Student: The target is a thioredoxin-like protein from sordariomyceta.

Target sequence: MFRFHKPLDVITLFHKASSPTSVRLAAVLQQRSAAATEASTEDKPGRPEFKLEITENPPTPEQLQTILEYAGSKRISTIVRGATNQAEALRKFKESPDNFIRPVVVDWNNGQARAGENESEILKMLDSVRN

Starting minibinder: HLVEFVRYLFGDLSEEEARELARRILRRFREESGGRESSPEELVDYIYRQLRQLAEEVVAQAGPENRAELRRFLRRRLMAAFVLLQSAVRRLSQ

Here is the predicted structure of the unmutated complex.
């Protein structure tokens, strides 16, 4: 009988290598990913293992639309410079991808997205997911 | 790997069913592109749109009280897999 493998949740950091905040966040996320892998390998309770993607590429328009939906209307201006709603954000991003404010962390499977300057909120977001 | 992606998204499909669905998507892509040379990004975007449409068809067949939850689940799974696929395509293009 062929079995489906349960795929790992995917977390993306939209990284800016020139940003000290983003570099620190990348290190924190890599440490959390390694810890989750170790706990899973040892069959210990904790944050389930996840796939960490770190990229300096901008999101695609479809990805950005999803990010804005996950972040919620109150957080849109933290994701796209000068935008107060989703339509405005998509338009400003089309005008210039630099309006996308990195770093941004997205948990695609659990529907959450946060601007990286809010490290404590990002860690809460990651820690809210349990086996 | 397209077969694995389809099975990941729609959990219930056998390997053979997933393979047939993958063939239909690729055949339709070639037909709609008119045989033009396409970028890997264009193919990935097409695959995403086709699978999203199929997910909505699955949602439509679910009981009304479960549709919102099922739609949310399938869309999240689709986006997660698309992110990985898009990242892989971008790496090959660099």
């Amino acid at each position: 009988m062929f079995r489906f493998h349960k795929p790992l949740d995917v977390i993306t950091l939209f990284h800016k290598a020139s940003s000290p905040t983003s570099v620190r966040l990348a290190a924190v996320l890599q440490q959390r990913s390694a810890a989750a892998t170790e706990a899973s390998t040892e069959d210990k309770p904790g944050r389930p293992e996840f796939k960490l993607e770190i990229t300096e590429n901008p999101p695609t328009p479809e990805q950005l639309q999803t990010i804005l939906e996950y972040a919620g209307s109150k957080r849109i201006s933290t994701i796209v410079r000068g935008a107060t709603n989703q339509a405005e954000a998509l338009r400003k991003f089309k005008e210039s991808p630099d309006n996308f404010i990195r770093p941004v962390v997205v948990d695609w499977n659990n529907g959450q997205a946060r601007a990286g300057e809010n490290e404590s909120e990002i860690l809460k977001m990651l820690d809210s997911v349990r086996n | 790997h397209l077969v694995e992606f389809v099975r990941y998204l729609f959990g219930d499909l056998s390997e053979e069913e997933a393979r047939e669905l993958a063939r239909r998507i690729l055949r339709r892509f070639r037909e709609e592109s008119g045989g033009r040379e396409s970028s890997p990004e264009e193919l990935v975007d097409y695959i995403y749109r086709q699978l999203r449409q199929l997910a909505e068809e699955v949602v439509a067949q679910a009981g009304p009280e479960n549709r919102a939850e099922l739609r949310r689940f399938l869309r999240r799974r689709l986006m997660a897999a698309f992110v990985l696929l898009q990242s892989a395509v971008r790496r090959l293009s660099q």

Tutor: Every structure and outcome here is computed, with effects judged from predicted interfaces rather than measured.

Student: As a first step, does the binder variant D12H with R76H weaken or strengthen association with the target?

Tutor: It is predicted to weaken it. R76, in the binder's fourth helix, lies against target N109, N110 and G111. The shorter histidine trades N110 for Y70, and binder R91 loses its salt bridge to target E53. Loop position 12 makes no lasting contact either way.

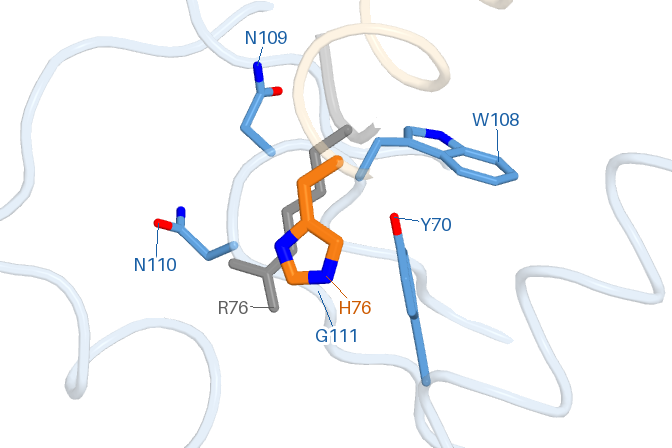
R76H near target Y70 and N109 to G111, with the old side chain gray, the new orange and the target blue. Throughout, dashed lines are the polar contacts of just the one model drawn; a bond that most other predictions lack is treated as absent in the text.

Student: Are L13V and L84W a help, a hindrance or neither?

Tutor: A predicted hindrance. Loop residue 13 stays off the target, while L84, in helix 4, rests on target strand residues V10, K51 and E53. Tryptophan loses E53, and binder A80 leaves target V10, so the ring may be too bulky.

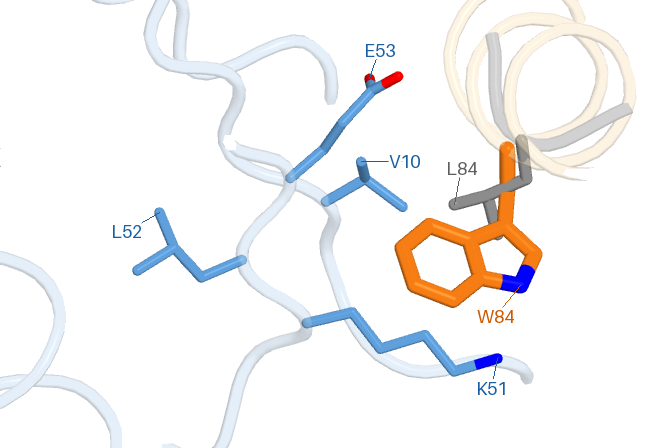
L84W beside target V10, K51 and E53.

Student: Would you keep G11T with A80Y or drop it?

Tutor: Drop it; predicted binding suffers greatly, with no reliable pose. Loop residue G11 has no steady contact, but A80, in helix 4, sits against target V10, where tyrosine may not fit.

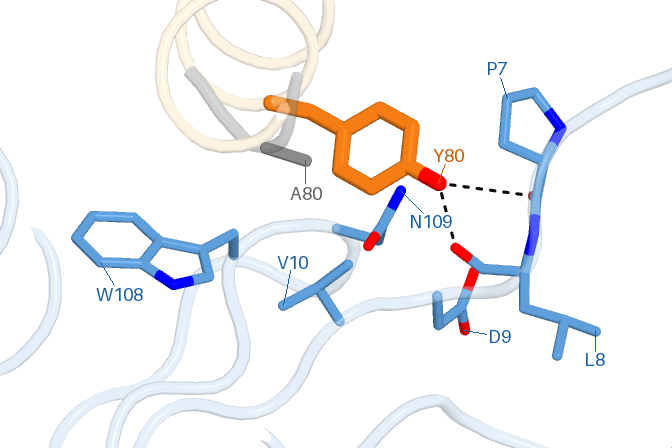
A80Y near target V10, W108 and N109.

Student: What do R52K and A80Y do to the association?

Tutor: They weaken it sharply in the prediction, again leaving the pose uncertain. R52, in helix 3, forms a salt bridge with target E62, which lysine could in principle preserve. The recurring A80Y is the likelier culprit, though it never appears alone.

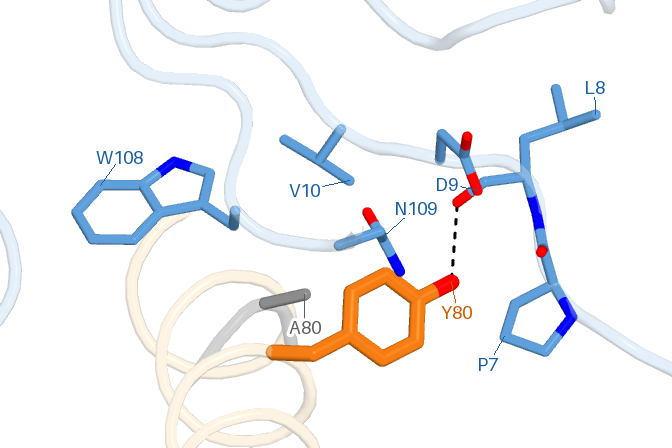
A80Y beside target P7 to V10.

Student: Your verdict on M79Q, V83S, R91Y and Q94H?

Tutor: A large predicted hindrance, without a trustworthy pose. Binder M79 and V83 both cover target W108 and Q63, so polar replacements probably sacrifice hydrophobic packing. Tyrosine also removes the charge R91 offers target E53. Terminal Q94 only grazes target N57 beforehand.

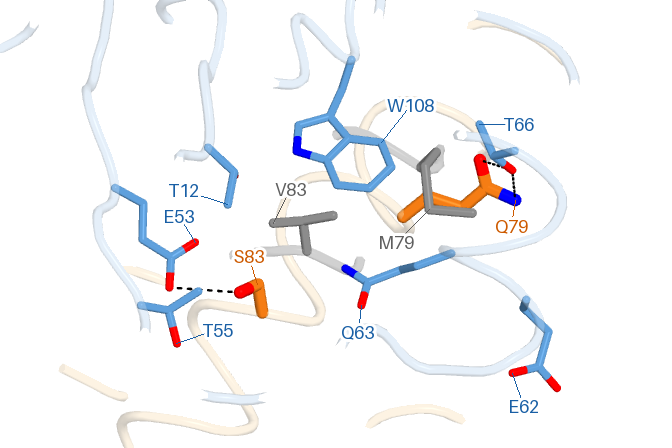
M79Q and V83S near target Q63, T66 and W108.

Student: Keep or drop L13M, E16R, E37G and R76G?

Tutor: Drop them; modelled binding suffers. Of these positions, only 76 meets the target, and glycine merely brushes Y70, W108 and N109. The binder shifts, and a new salt bridge from its R75 to target E69 apparently cannot compensate.

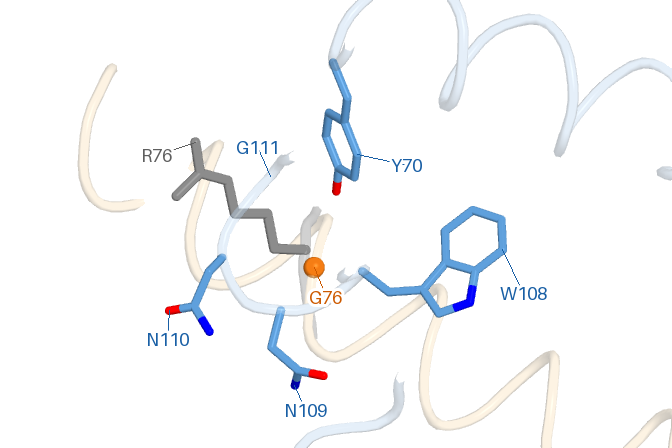
R76G near target Y70, W108 and N109.

Student: Do G11L and R76H strengthen or weaken association?

Tutor: They are predicted to weaken it greatly, and no dependable pose emerges. R76H does less harm alongside D12H, so leucine may strain the binder's loop, where glycine allows unusual backbone angles.

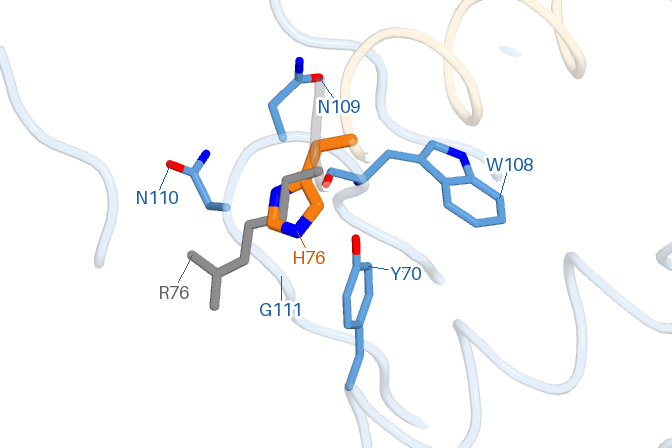
R76H beside target N109, N110 and G111.

Student: Do L13A and L84F help or hinder?

Tutor: They hinder predicted binding. Position 13 remains out of contact, while phenylalanine exchanges target E53 for P7. The pose moves, taking binder A80 from target V10 to W108 and N109. As with tryptophan, an aromatic ring seems a poor substitute here.

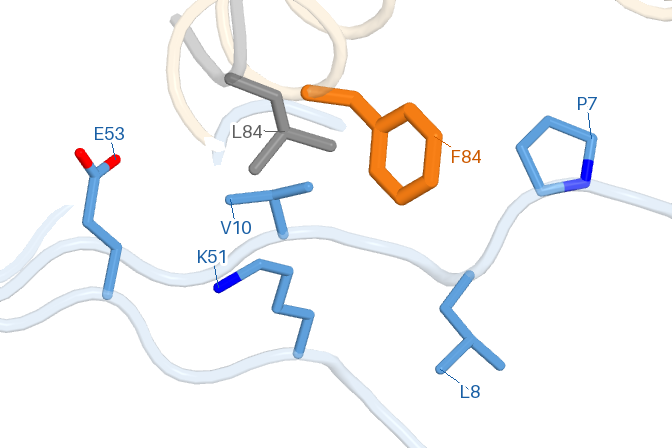
L84F near target P7, V10, K51 and E53.

Student: Would you keep R7V, R76Y, V83Y and Q86N?

Tutor: No; predicted binding suffers badly and the pose is unresolved. Binder R7 has no steady contact, but the others alter helix 4's binding face, including Q86 against target T60. Tyrosine at 83 could crowd target W108, though this step cannot single it out.

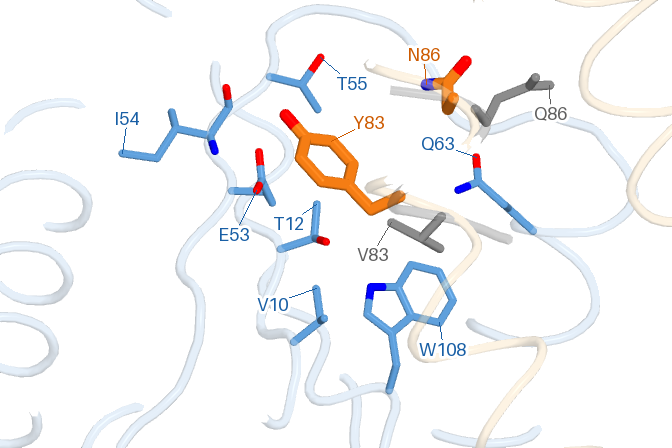
V83Y and Q86N near target E53, Q63 and W108.

Student: How do R7F, D12N, L84M and Q86G affect association?

Tutor: They weaken it in the model. Methionine retains leucine's target partners, and F7, in helix 1, reaches target F4. However, G86 gives up target T60, and binder R90 loses its hydrogen bond to the target's P58 backbone. Glycine may also loosen the helix.

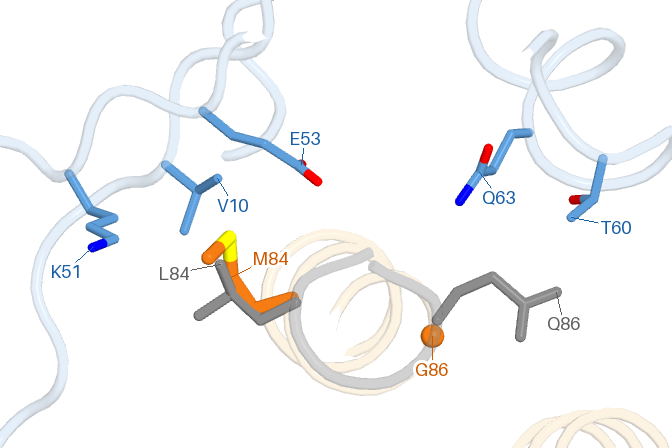
L84M and Q86G near target V10, K51, T60 and Q63.

Student: Are D12Y and Q94Y a help or a hindrance?

Tutor: A computed hindrance. Neither tyrosine holds a target contact, yet binder R76, A80 and V83 lose target N109, V10 and Q63, respectively. The contacts don't reveal why.

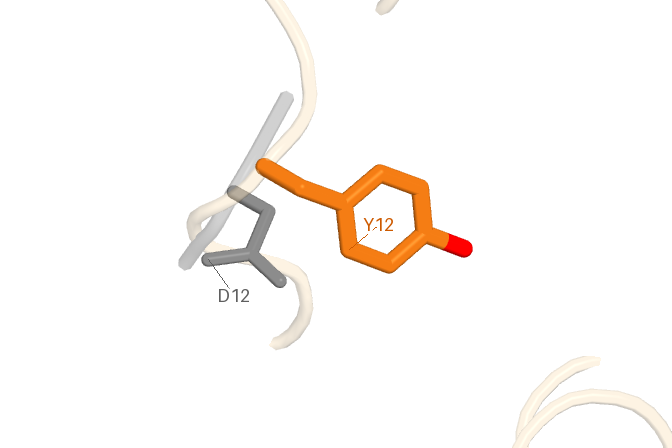
D12Y, with the old binder overlaid on the new pose and no target residue close enough to draw.

Student: Keep or drop R75H, R77Q, S87A and V89A?

Tutor: Keep them; predicted binding improves, making this the running best. All lie in helix 4. R77 only skims target P7, whereas glutamine's amide hydrogen-bonds to target N109. The pose shifts, and binder Q86 hydrogen-bonds to target Q63. These gains may outweigh losing the S87 hydrogen bond and R91 salt bridge to target E53. Positions 75 and 89 make no steady contact, and no replacement earns individual credit.

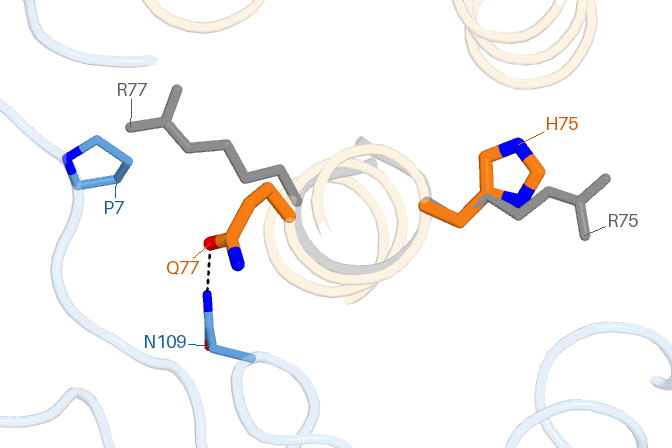
R77Q and R75H, with target P7 and N109.

Student: On that running best, do E4R and L85A weaken or strengthen association?

Tutor: Neither, by prediction, so the running best stands. Binder E4, in helix 1, touches target F4 and arginine doesn't, suggesting that contact is dispensable. Position 85 stays off the interface.

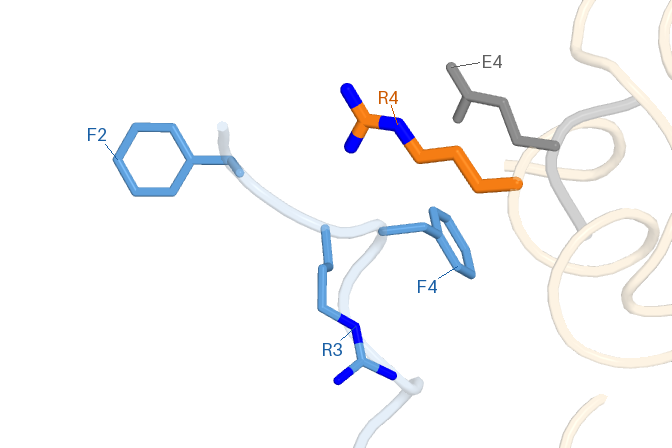
E4R near target F2, R3 and F4.

Student: Your verdict on L85I and A87V?

Tutor: A predicted hindrance. I85 makes no steady contact, and V87, like alanine, just grazes target E53. Binder R90 loses target N57. Both replacements branch near the backbone, which may unsettle the helix.

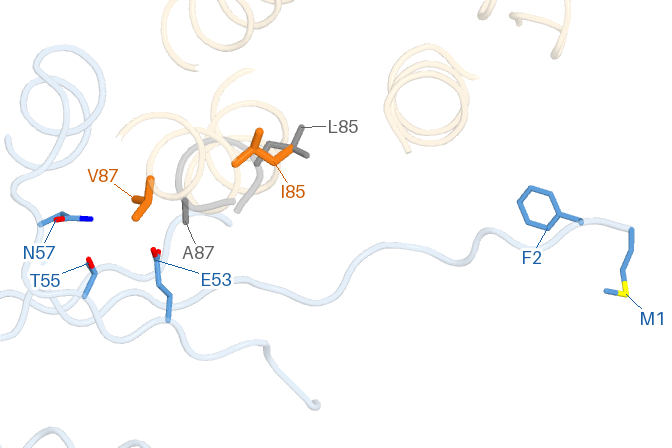
A87V and L85I, with target E53, T55 and N57.

Student: Would you keep L9V with G11P?

Tutor: Yes; modelled binding improves, and this becomes the running best. Neither position, in helix 1 and the following loop, contacts the target steadily before or after. But the pose shifts: binder Y8 hydrogen-bonds to target N109 and the L8 backbone, and binder H75 to target T66, while some packing on target K6, E62 and G111 goes. Proline may fix a useful loop shape, though V9 could also contribute.

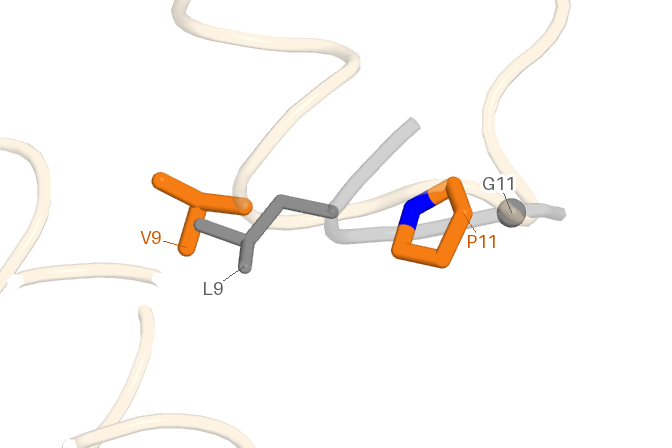
G11P and L9V, with the old binder overlaid on the new pose and no target residue close enough to draw.

Student: Do Y8T and A80G strengthen or weaken association?

Tutor: They weaken it greatly in the prediction. Threonine still touches target P7 but loses tyrosine's hydrogen bonds, presumably for lack of reach. Glycine removes the methyl group resting on target V10. Either loss could matter.

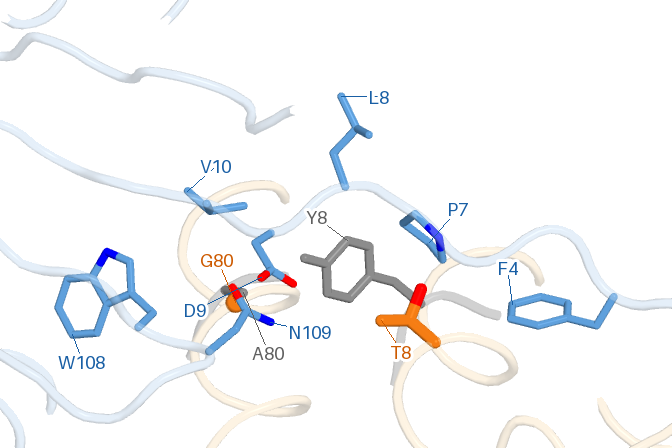
Y8T and A80G near target P7, L8, V10 and N109.

Student: Are M79V, F82D, V83I and R90K a help or a hindrance?

Tutor: A large predicted hindrance. V79 retains target T66 and W108, but I83 keeps only W108, losing V10 and E53. F82 lies across target T60 and Q63, whereas aspartate scarcely reaches Q63 and brings negative charge toward an acidic region. Position 90 stays marginal near target N57, and binder Q86 loses its hydrogen bond. The blame may be shared.

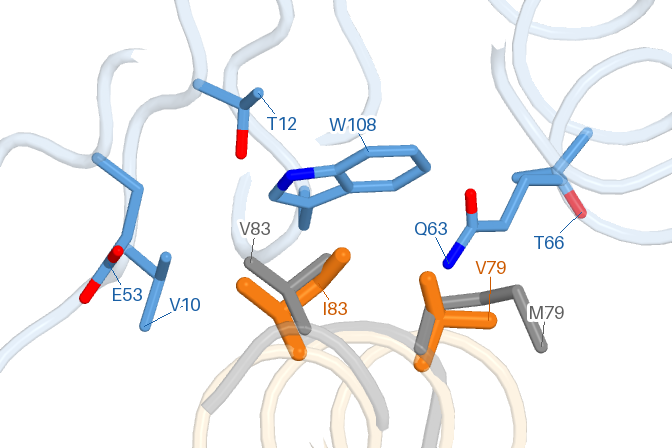
V83I and M79V near target V10, E53, T66 and W108.

Student: Which design is best overall?

Tutor: The one carrying L9V, G11P, R75H, R77Q, S87A and V89A. Its predicted binding is far better than the start's, with a confidently modelled interface.

Final sequence: HLVEFVRYVFPDLSEEEARELARRILRRFREESGGRESSPEELVDYIYRQLRQLAEEVVAQAGPENRAELRRFLHRQLMAAFVLLQAAARRLSQ

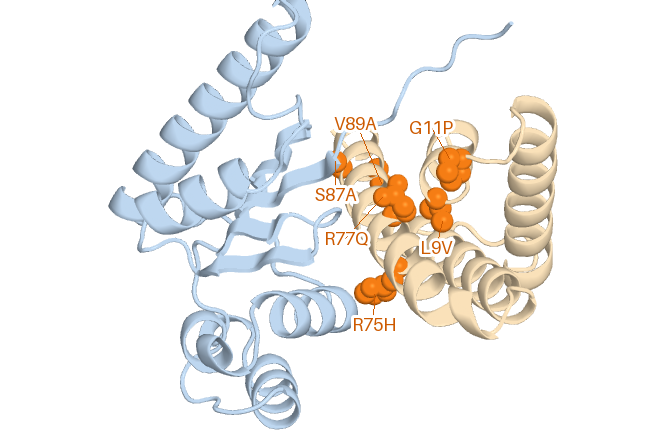
The final complex, with the target pale blue, the binder pale orange and changed side chains as orange spheres.

Student: What does this target want from a binder?

Tutor: The predictions favor a closely fitting hydrophobic face on helix 4: binder M79 and V83 on target W108, small A80 and aliphatic L84 on target V10, and aromatic F82 over target T60 and Q63.

Around it, they favor hydrogen bonds from binder Y8 and Q77 to target N109, H75 to target T66, and Q86 to target Q63. The long binder R76 lies along target N109 and N110. Binder Y48 and R52 engage target E62, and R91 again pairs with target E53, despite the like charge of nearby K51.

They disfavor variants with aromatic rings at binder positions 80, 83 or 84, polar replacements at 79, 82 or 83, glycine on the binding face, or a shortened residue 8. These replacements all come in combinations, so each warning is an inference.